Target, the toxin RelE1 from Brevundimonas: MNYRVRLLPPARSDLIRVSNFLAEVSPGAALRAADVLDKALRTLAMFPERAPKNRIGGRDMIVRFGQAGYVIRYRVVGADVIVTRIFHTLEDRSA

Starting binder, a 113-residue nanobody (VHH): DVQLQASGGGSVQAGGSLRLSCVASQNIFSISSSGWYRQVPGSQRERVALIGVFITEYAGSVEGRFTISRDNAKNSIYLQMNNLKPEDSAVYYCRAEAGRDYWGQGTQVTVSS

Predicted complex (target, then binder):
């Protein structure tokens, strides 16, 4: 049984922000990063409990990309995976 | 097994538009990382646009001019190509990735100056 993955409005805004930044500095890399992020989100639909729990009651999935990467922050609620934030690995993740 | 059929190519003058279609024999685009690639003879095939389950993205050279879309009821993805330039001339291939790769046979786009 697959989970339903939902991106909350802050996560959708995060996705746009990280995608726009990468497209600005490395347009060729933006397509590869989008592919990697889409696959990571699809993986959450199947195996949401593989990523370690974080200190705020959710989970952080690390997505490596080159020398950096992304963090997909989410919670599992019933059959739903609620993606709350998406960060670049060098961003402040305290919120 | 899934088969992809690409169509919609043709010849057009610079500044013109074309719309490519890729029809799948089964419902695959709603669960796949799909997109369009292009290839000029003697060069490597390059990705032009991606439409995944969650994310859509473009090559920098076509952003703002090309739009990828999906119609799950017709088992299809599309590439709307506006403001075409001679450097867009290539064979365009659709692809779907859902555990394995599926490729269309390609459709020729020729843009004359």
């Amino acid at each position: 049984m697959n989970y339903r993955v939902r991106l909350l409005p802050p996560a959708r805004s995060d996705l746009i922000r990280v995608s726009n930044f990468l497209a600005e500095v490395s347009p060729g890399a933006a397509l590869r990063a989008a592919d990697v992020l889409d696959k990571a989100l699809r993986t959450l639909a199947m195996f949401p409990e593989r990523a370690p729990k974080n200190r705020i009651g959710g989970r952080d999935m690390i997505v490596r990309f080159g020398q950096a990467g992304y963090v997909i922050r989410y919670r599992v609620v019933g059959a739903d995976v609620i993606v709350t934030r998406i960060f670049h690995t060098l961003e402040d993740r305290s919120a | 097994d899934v088969q992809l059929q690409a169509s919609g190519g043709g010849s057009v003058q610079a500044g013109g538009s074309l719309r490519l279609s890729c029809v799948a024999s089964q419902n695959i685009f709603s669960i796949s990382s799909s997109g369009w690639y292009r290839q000029v003879p003697g060069s490597q095939r390059e990705r032009v646009a991606l439409i995944g389950v969650f994310i859509t993205e473009y090559a920098g050279s076509v952003e703002g001019r090309f739009t990828i879309s999906r119609d799950n009821a017709k088992n299809s993805i599309y590439l709307q190509m506006n403001n075409l330039k001679p450097e867009d001339s290539a064979v365009y291939y659709c692809r779907a990735e859902a555990g394995r790769d599926y490729w269309g046979q390609g459709t020729q786009v020729t843009v004359s100056s």

The site lay mainly along a helical stretch of the target from Leu31 to Ala45, where Asp35, Asp38, Lys39 and Arg42 sat among hydrophobic residues. The binder's CDR2 supplied most contacts, with the backbone of residues 53 to 55 hydrogen-bonded to target Asp38. Numbering is sequential along each chain and follows no antibody scheme. All structures and outcomes were model predictions, and experiments might show otherwise.

## Variant 1: Val53Asn

Asparagine was put in place of Val53, a binder CDR2 residue that rested against target Arg42 and bonded through its backbone to target Asp38. The variant was predicted to be a far worse binder than its parent, the best design so far. No reliable binding mode emerged, but a polar amide may have replaced valine's nonpolar contact poorly.

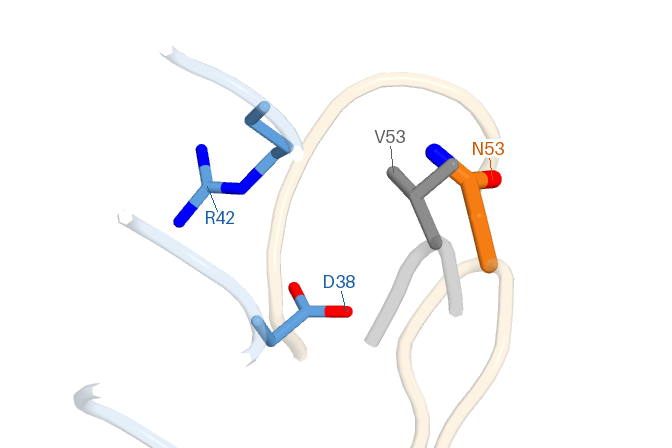
Asparagine (orange) in place of Val53 (gray), overlaid on the parent's pose, with target Asp38 and Arg42 (blue). Dashes in these pictures mark polar contacts in a single prediction; the text counts only contacts that most of the models share.

## Variant 2: Ser30Arg

Arginine was put in place of Ser30 in CDR1, which had no consistent contact with the target. Predicted affinity fell sharply relative to the parent. The complex was too uncertain for contacts to explain the loss.

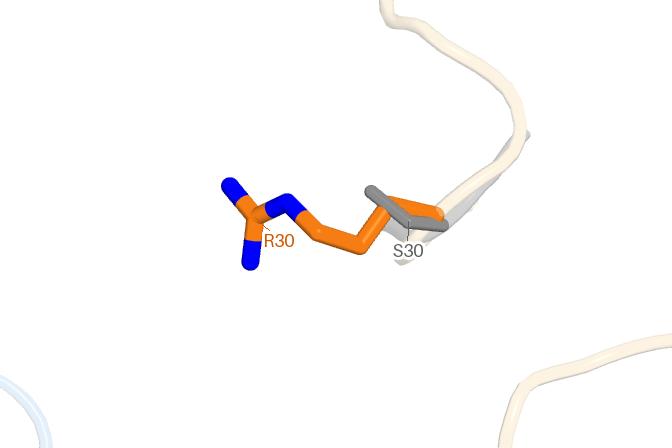
Arginine in place of Ser30, overlaid on the parent's pose, with no target residue near enough to draw.

## Variant 3: Val53Tyr

Tyrosine went in place of Val53, beside target Asp38 and Arg42. The substitution was predicted to leave the nanobody much less able to bind. Its placement was unresolved; the ring may have been too large for this part of the loop.

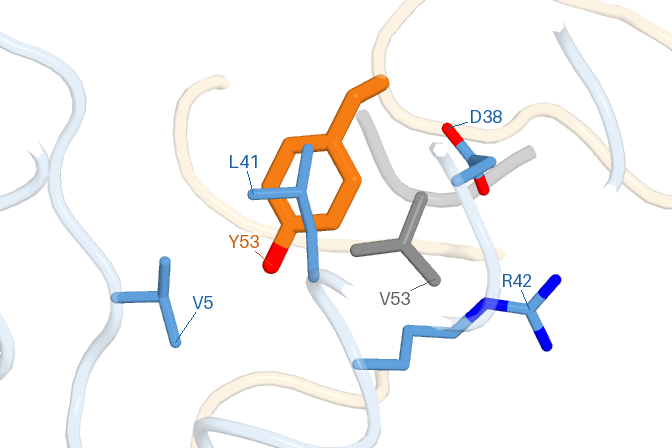
Tyrosine in place of Val53, with target Val5, Asp38, Leu41 and Arg42.

## Variant 4: Val53His

Histidine in place of Val53 altered the same contact with target Arg42. Computed binding was judged far worse than the parent's, and no dependable pose was found. Together, the three replacements suggested that compact, β-branched valine helped shape the backbone facing target Asp38.

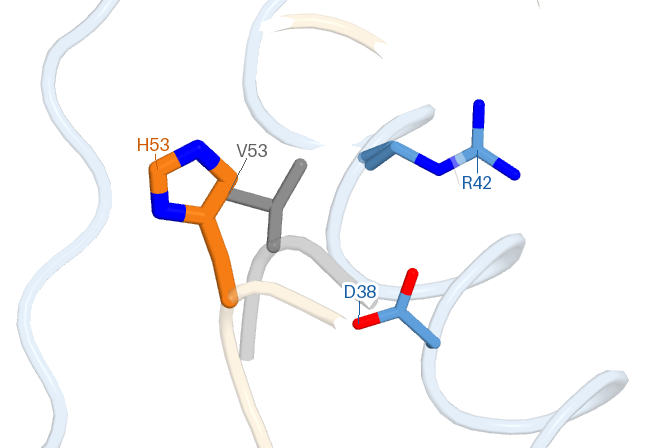
Histidine in place of Val53, overlaid on the parent's pose, with target Asp38 and Arg42.

## Variant 5: Gly52Arg

Arginine was put in place of Gly52 in CDR2, which only grazed target Asp38. Adding it was expected to make binding much weaker. The model settled on no clear complex. Despite the nearby acidic residues, there may have been no room for a long cationic side chain.

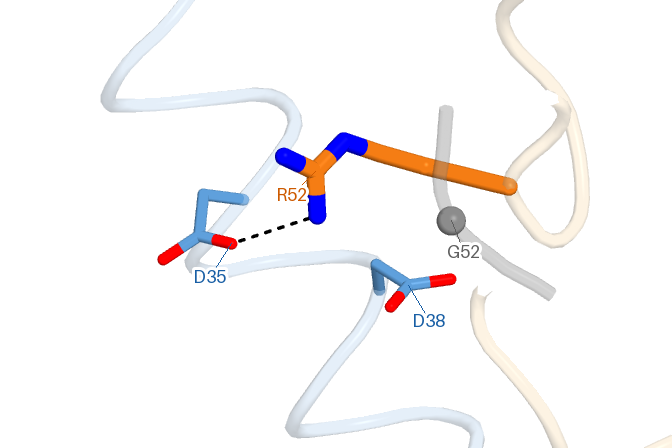
Arginine in place of Gly52, with target Asp35 and Asp38.

## Variant 6: Leu50Lys

Lysine went in place of Leu50, a CDR2 residue lying against target Asp35. With this swap, the nanobody ended up a far weaker predicted binder, without a trustworthy pose. Any attraction to the aspartate apparently failed to repay the loss of leucine's packing.

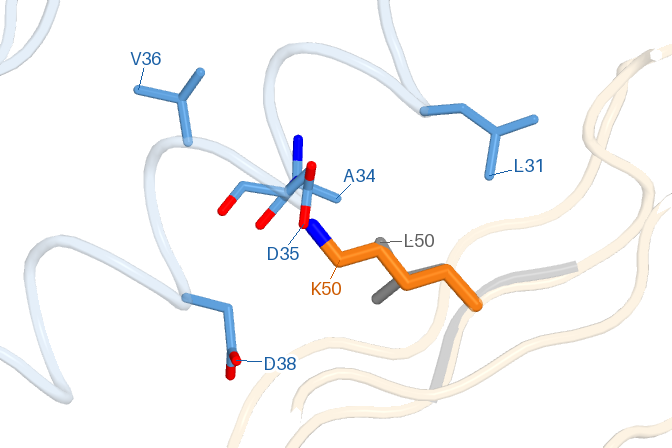
Lysine in place of Leu50, overlaid on the parent's pose, with target Leu31, Ala34, Asp35 and Asp38.

## Variant 7: Glu57Trp

Tryptophan was put in place of Glu57 in CDR2, which hydrogen-bonded to target Ser19 and touched target Ala30, Leu31 and Ala34. The prediction marked this as a much worse binder. Its position on the target was uncertain, but the indole may have been too bulky for this largely nonpolar patch.

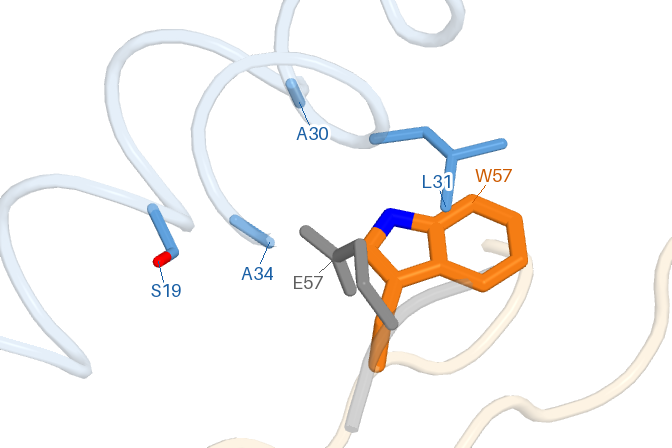
Tryptophan in place of Glu57, with target Ser19, Ala30, Leu31 and Ala34.

## Variant 8: Phe54Tyr

Tyrosine went in place of Phe54 in CDR2, whose ring met target Val5, Leu41 and Arg42 while its backbone bonded to target Asp38. Predicted affinity increased, and this variant became the parent.

Tyr54 kept all these contacts. Elsewhere, binder Ile31 gained a backbone hydrogen bond to target Arg42, and binder Glu97 a salt bridge to target Lys39. The new hydroxyl had no identified partner, so the benefit may have come from a small shift in how the nanobody sat.

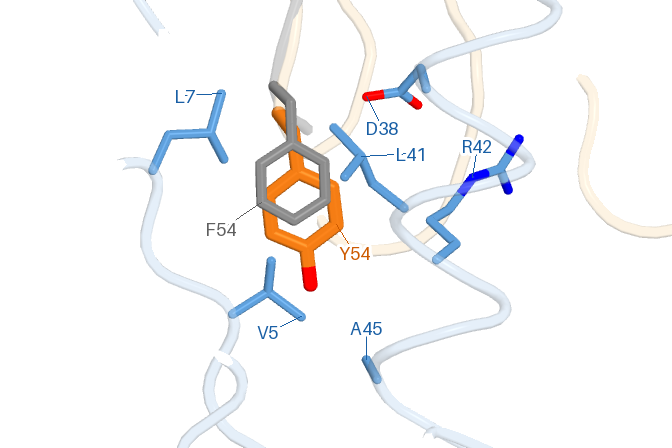
Tyrosine in place of Phe54, with target Val5, Asp38, Leu41 and Arg42.

## Variant 9: Glu57Asp

Aspartate in place of Glu57 shortened the side chain that reached target Ser19, Ala30, Leu31 and Ala34. The substitution was predicted to leave the nanobody less able to bind. Asp57 retained the Ser19 bond and Leu31 contact but lost both alanines, and the bond from binder Ile31 to target Arg42 disappeared. It may have kept the cost of a partly buried charge with less packing in return.

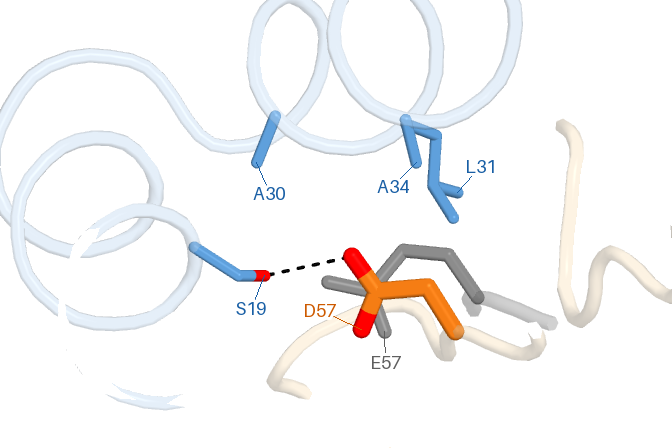
Aspartate in place of Glu57, with target Ser19, Ala30, Leu31 and Ala34.

## Variant 10: Gly52His

Histidine was put in place of Gly52, at the edge of contact with target Asp38. Modelled binding was judged far worse than the parent's. No convincing arrangement emerged, and crowding was again a plausible cause.

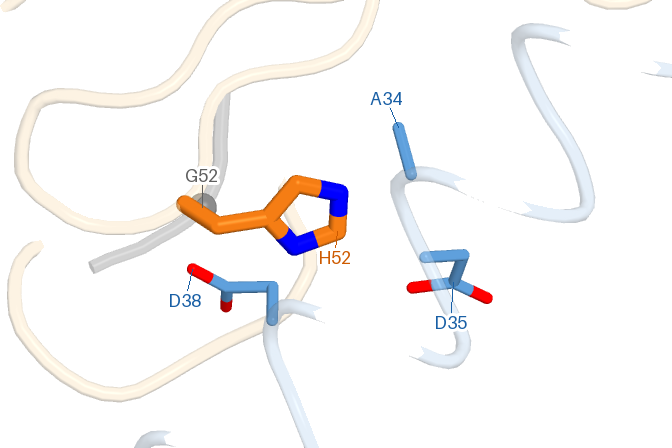
Histidine in place of Gly52, overlaid on the parent's pose, with target Ala34, Asp35 and Asp38.

## Variant 11: Tyr58Phe

Phenylalanine in place of Tyr58 removed the hydroxyl from a CDR2 residue that brushed target Leu31. This was expected to make little difference to binding, and the parent was retained. Phe58 made the same glancing contact, suggesting that the hydroxyl contributed little.

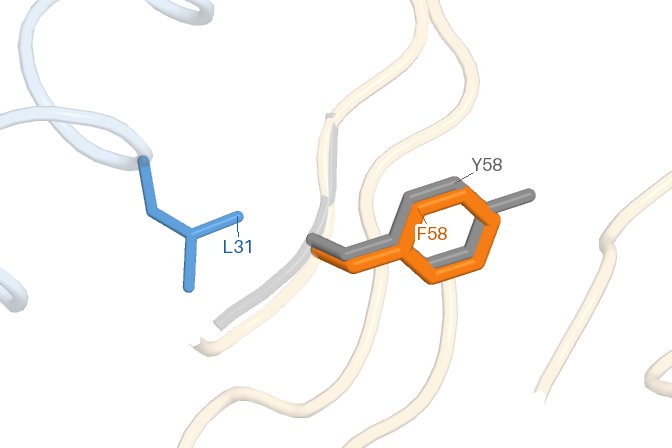
Phenylalanine in place of Tyr58, with target Leu31.

## Variant 12: Tyr54Ile

Isoleucine went in place of Tyr54, which lay across target Val5, Leu41 and Arg42. The swap produced a far weaker predicted binder with no reliable pose. Hydrophobicity alone seemed insufficient, perhaps because a branched side chain could not cover the same surface as a flat ring.

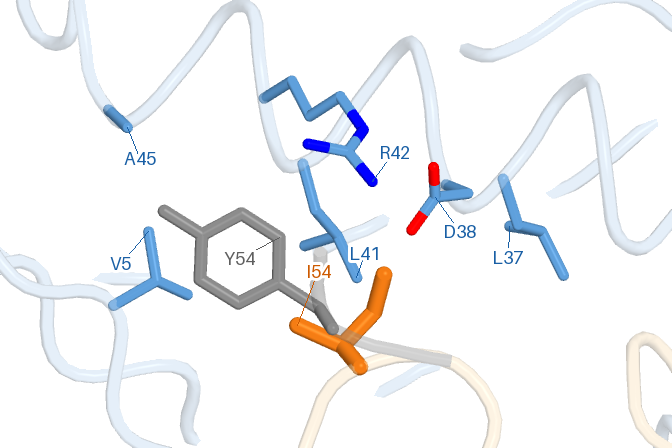
Isoleucine in place of Tyr54, with target Val5, Asp38, Leu41 and Arg42.

## Variant 13: Gly52Asp

Aspartate was put in place of Gly52, close to target Asp38. The variant was predicted to be a far worse binder, and its contacts could not be assigned. Charge repulsion was possible, but similar losses with arginine and histidine pointed more toward a need for glycine's small size or backbone freedom.

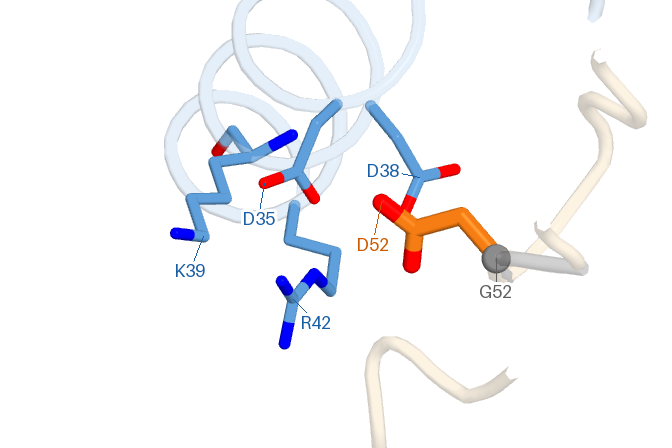
Aspartate in place of Gly52, overlaid on the parent's pose, with target Asp35, Asp38, Lys39 and Arg42.

## Variant 14: Glu57Ala

Alanine went in place of Glu57, the partner of target Ser19 and neighbor of target Ala30, Leu31 and Ala34. Computed affinity increased, and the substitution was carried forward alongside Tyr54.

Ala57 made no bond to Ser19 and only skimmed Leu31 and Ala34, so contacts alone did not explain the gain. Stripping water from a carboxylate may have cost more than its hydrogen bond returned. Alanine would avoid that cost without tryptophan's bulk.

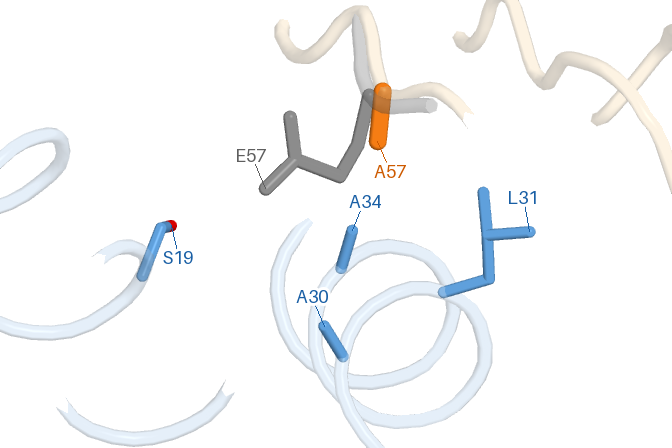
Alanine in place of Glu57, with target Ser19, Ala30, Leu31 and Ala34.

## Variant 15: Tyr58Phe

Phenylalanine was again put in place of Tyr58, still marginally touching target Leu31, now in the Ala57 parent. The nanobody was predicted to remain about as able to bind, and the substitution was not kept. The light contact persisted, while binder Leu50 gained packing against target Ala34 without evident benefit.

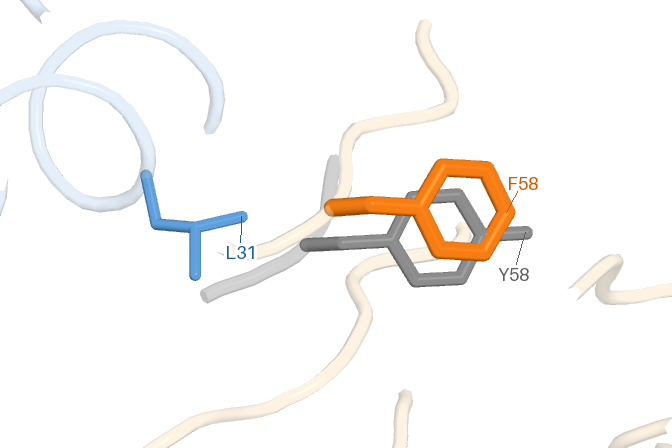
Phenylalanine in place of Tyr58, beside target Leu31.

## Variant 16: Tyr54Arg

Arginine went in place of Tyr54, whose ring covered target Val5, Leu41 and Arg42. Its computed binding was judged far worse than the parent's. No pose was well supported, but losing the ring and bringing a positive charge toward hydrophobic residues and Arg42 could both have contributed.

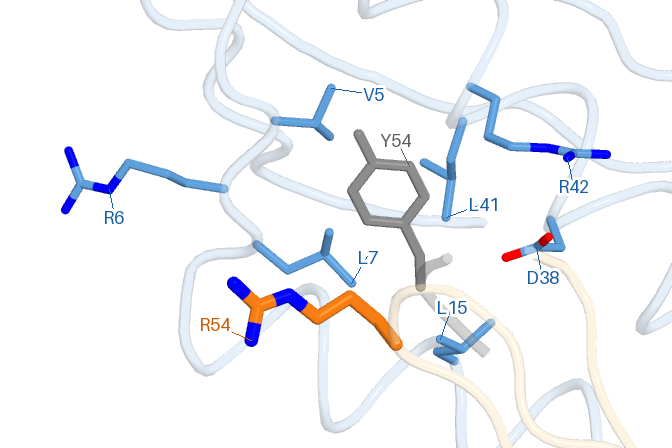
Arginine in place of Tyr54, with target Val5, Leu7, Asp38, Leu41 and Arg42.

## Variant 17: Leu50Tyr

Tyrosine was put in place of Leu50, which leaned on target Asp35. Adding it was expected to tighten binding, and this variant became the parent.

Tyr50 lay against target Ala34, Asp35 and Asp38 and hydrogen-bonded to target Asp35 and Arg42. Binder Ser33 gained a hydrogen bond to target Arg42, and binder Tyr54 gained packing against target Asp38, although binder Arg47 lost its salt bridge to target Asp35. A broad ring with a polar tip probably suited this mixed surface well enough to outweigh that loss.

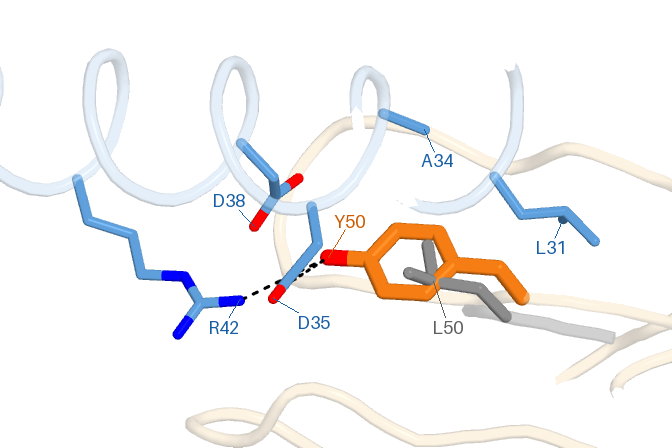
Tyrosine in place of Leu50, with target Leu31, Ala34, Asp35, Asp38 and Arg42.

## Variant 18: Tyr50Lys

Lysine went in place of Tyr50, which spanned target Ala34, Asp35, Asp38 and Arg42. After the swap, the nanobody was a weaker predicted binder, so tyrosine was retained.

Lys50 touched target Ala34 and formed a salt bridge with target Asp35, and binder Arg47 regained its own. However, binder Ser33 lost its hydrogen bonds to target Asp35 and Arg42, and binder Tyr54 its packing against target Asp38. Charge pairing seemed worth less here than the network around tyrosine.

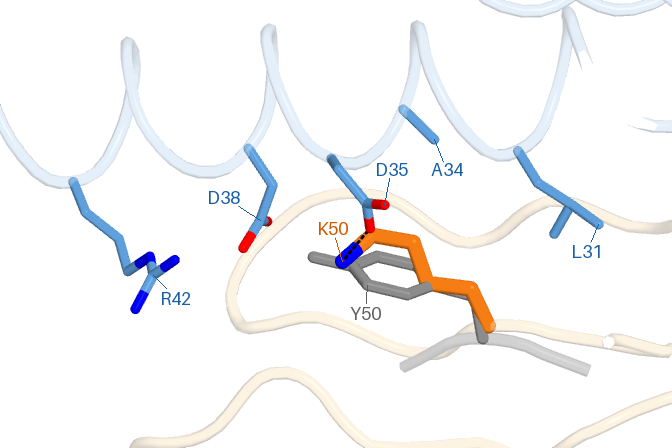
Lysine in place of Tyr50, with target Leu31, Ala34, Asp35, Asp38 and Arg42.

## Final design

The best design was variant 17, with tyrosine in place of Leu50, tyrosine in place of Phe54 and alanine in place of Glu57. It was predicted to bind far better than the starting nanobody, and its interface was modelled with confidence.

Final sequence: DVQLQASGGGSVQAGGSLRLSCVASQNIFSISSSGWYRQVPGSQRERVAYIGVYITAYAGSVEGRFTISRDNAKNSIYLQMNNLKPEDSAVYYCRAEAGRDYWGQGTQVTVSS

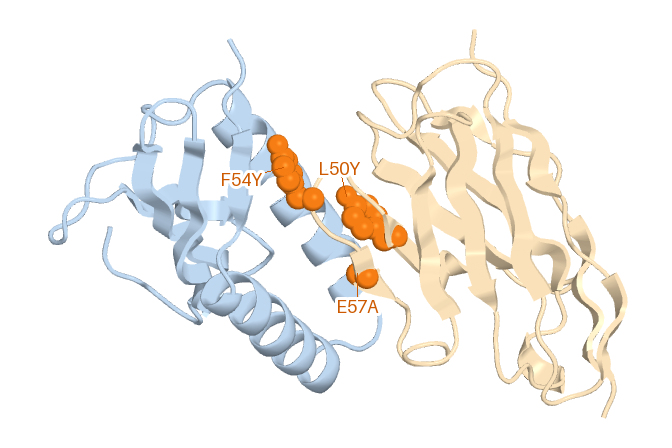
The final complex, with the target pale blue, the binder pale orange and side chains that differ from the start as orange spheres.

The predictions favored an interface carried by CDR2, with the backbone of binder residues 53 to 55 bonded to target Asp38. They preferred an aromatic ring at position 54, tyrosine above phenylalanine, over target Val5, Leu41 and Arg42, and a tyrosine at position 50 that reached target Asp35 and Arg42. Glycine at 52, valine at 53 and small, uncharged alanine at 57 were the best of those tried, while position 58 accepted either tyrosine or phenylalanine.

Other binder contacts were never varied: Ile55 with a hydrophobic patch including target Leu15, Leu37 and Leu41; Ser33 with target Asp35 and Arg42; Arg47 with target Leu31; and Glu97 with target Lys39.

The predictions disfavored added side chains at binder position 52, polar or aromatic replacements at 53, loss of the ring at 54, acidic or very bulky residues at 57, lysine at 50 and arginine at 30. Although the site was rich in charged residues, they favored close fit and hydrogen bonding over added charge.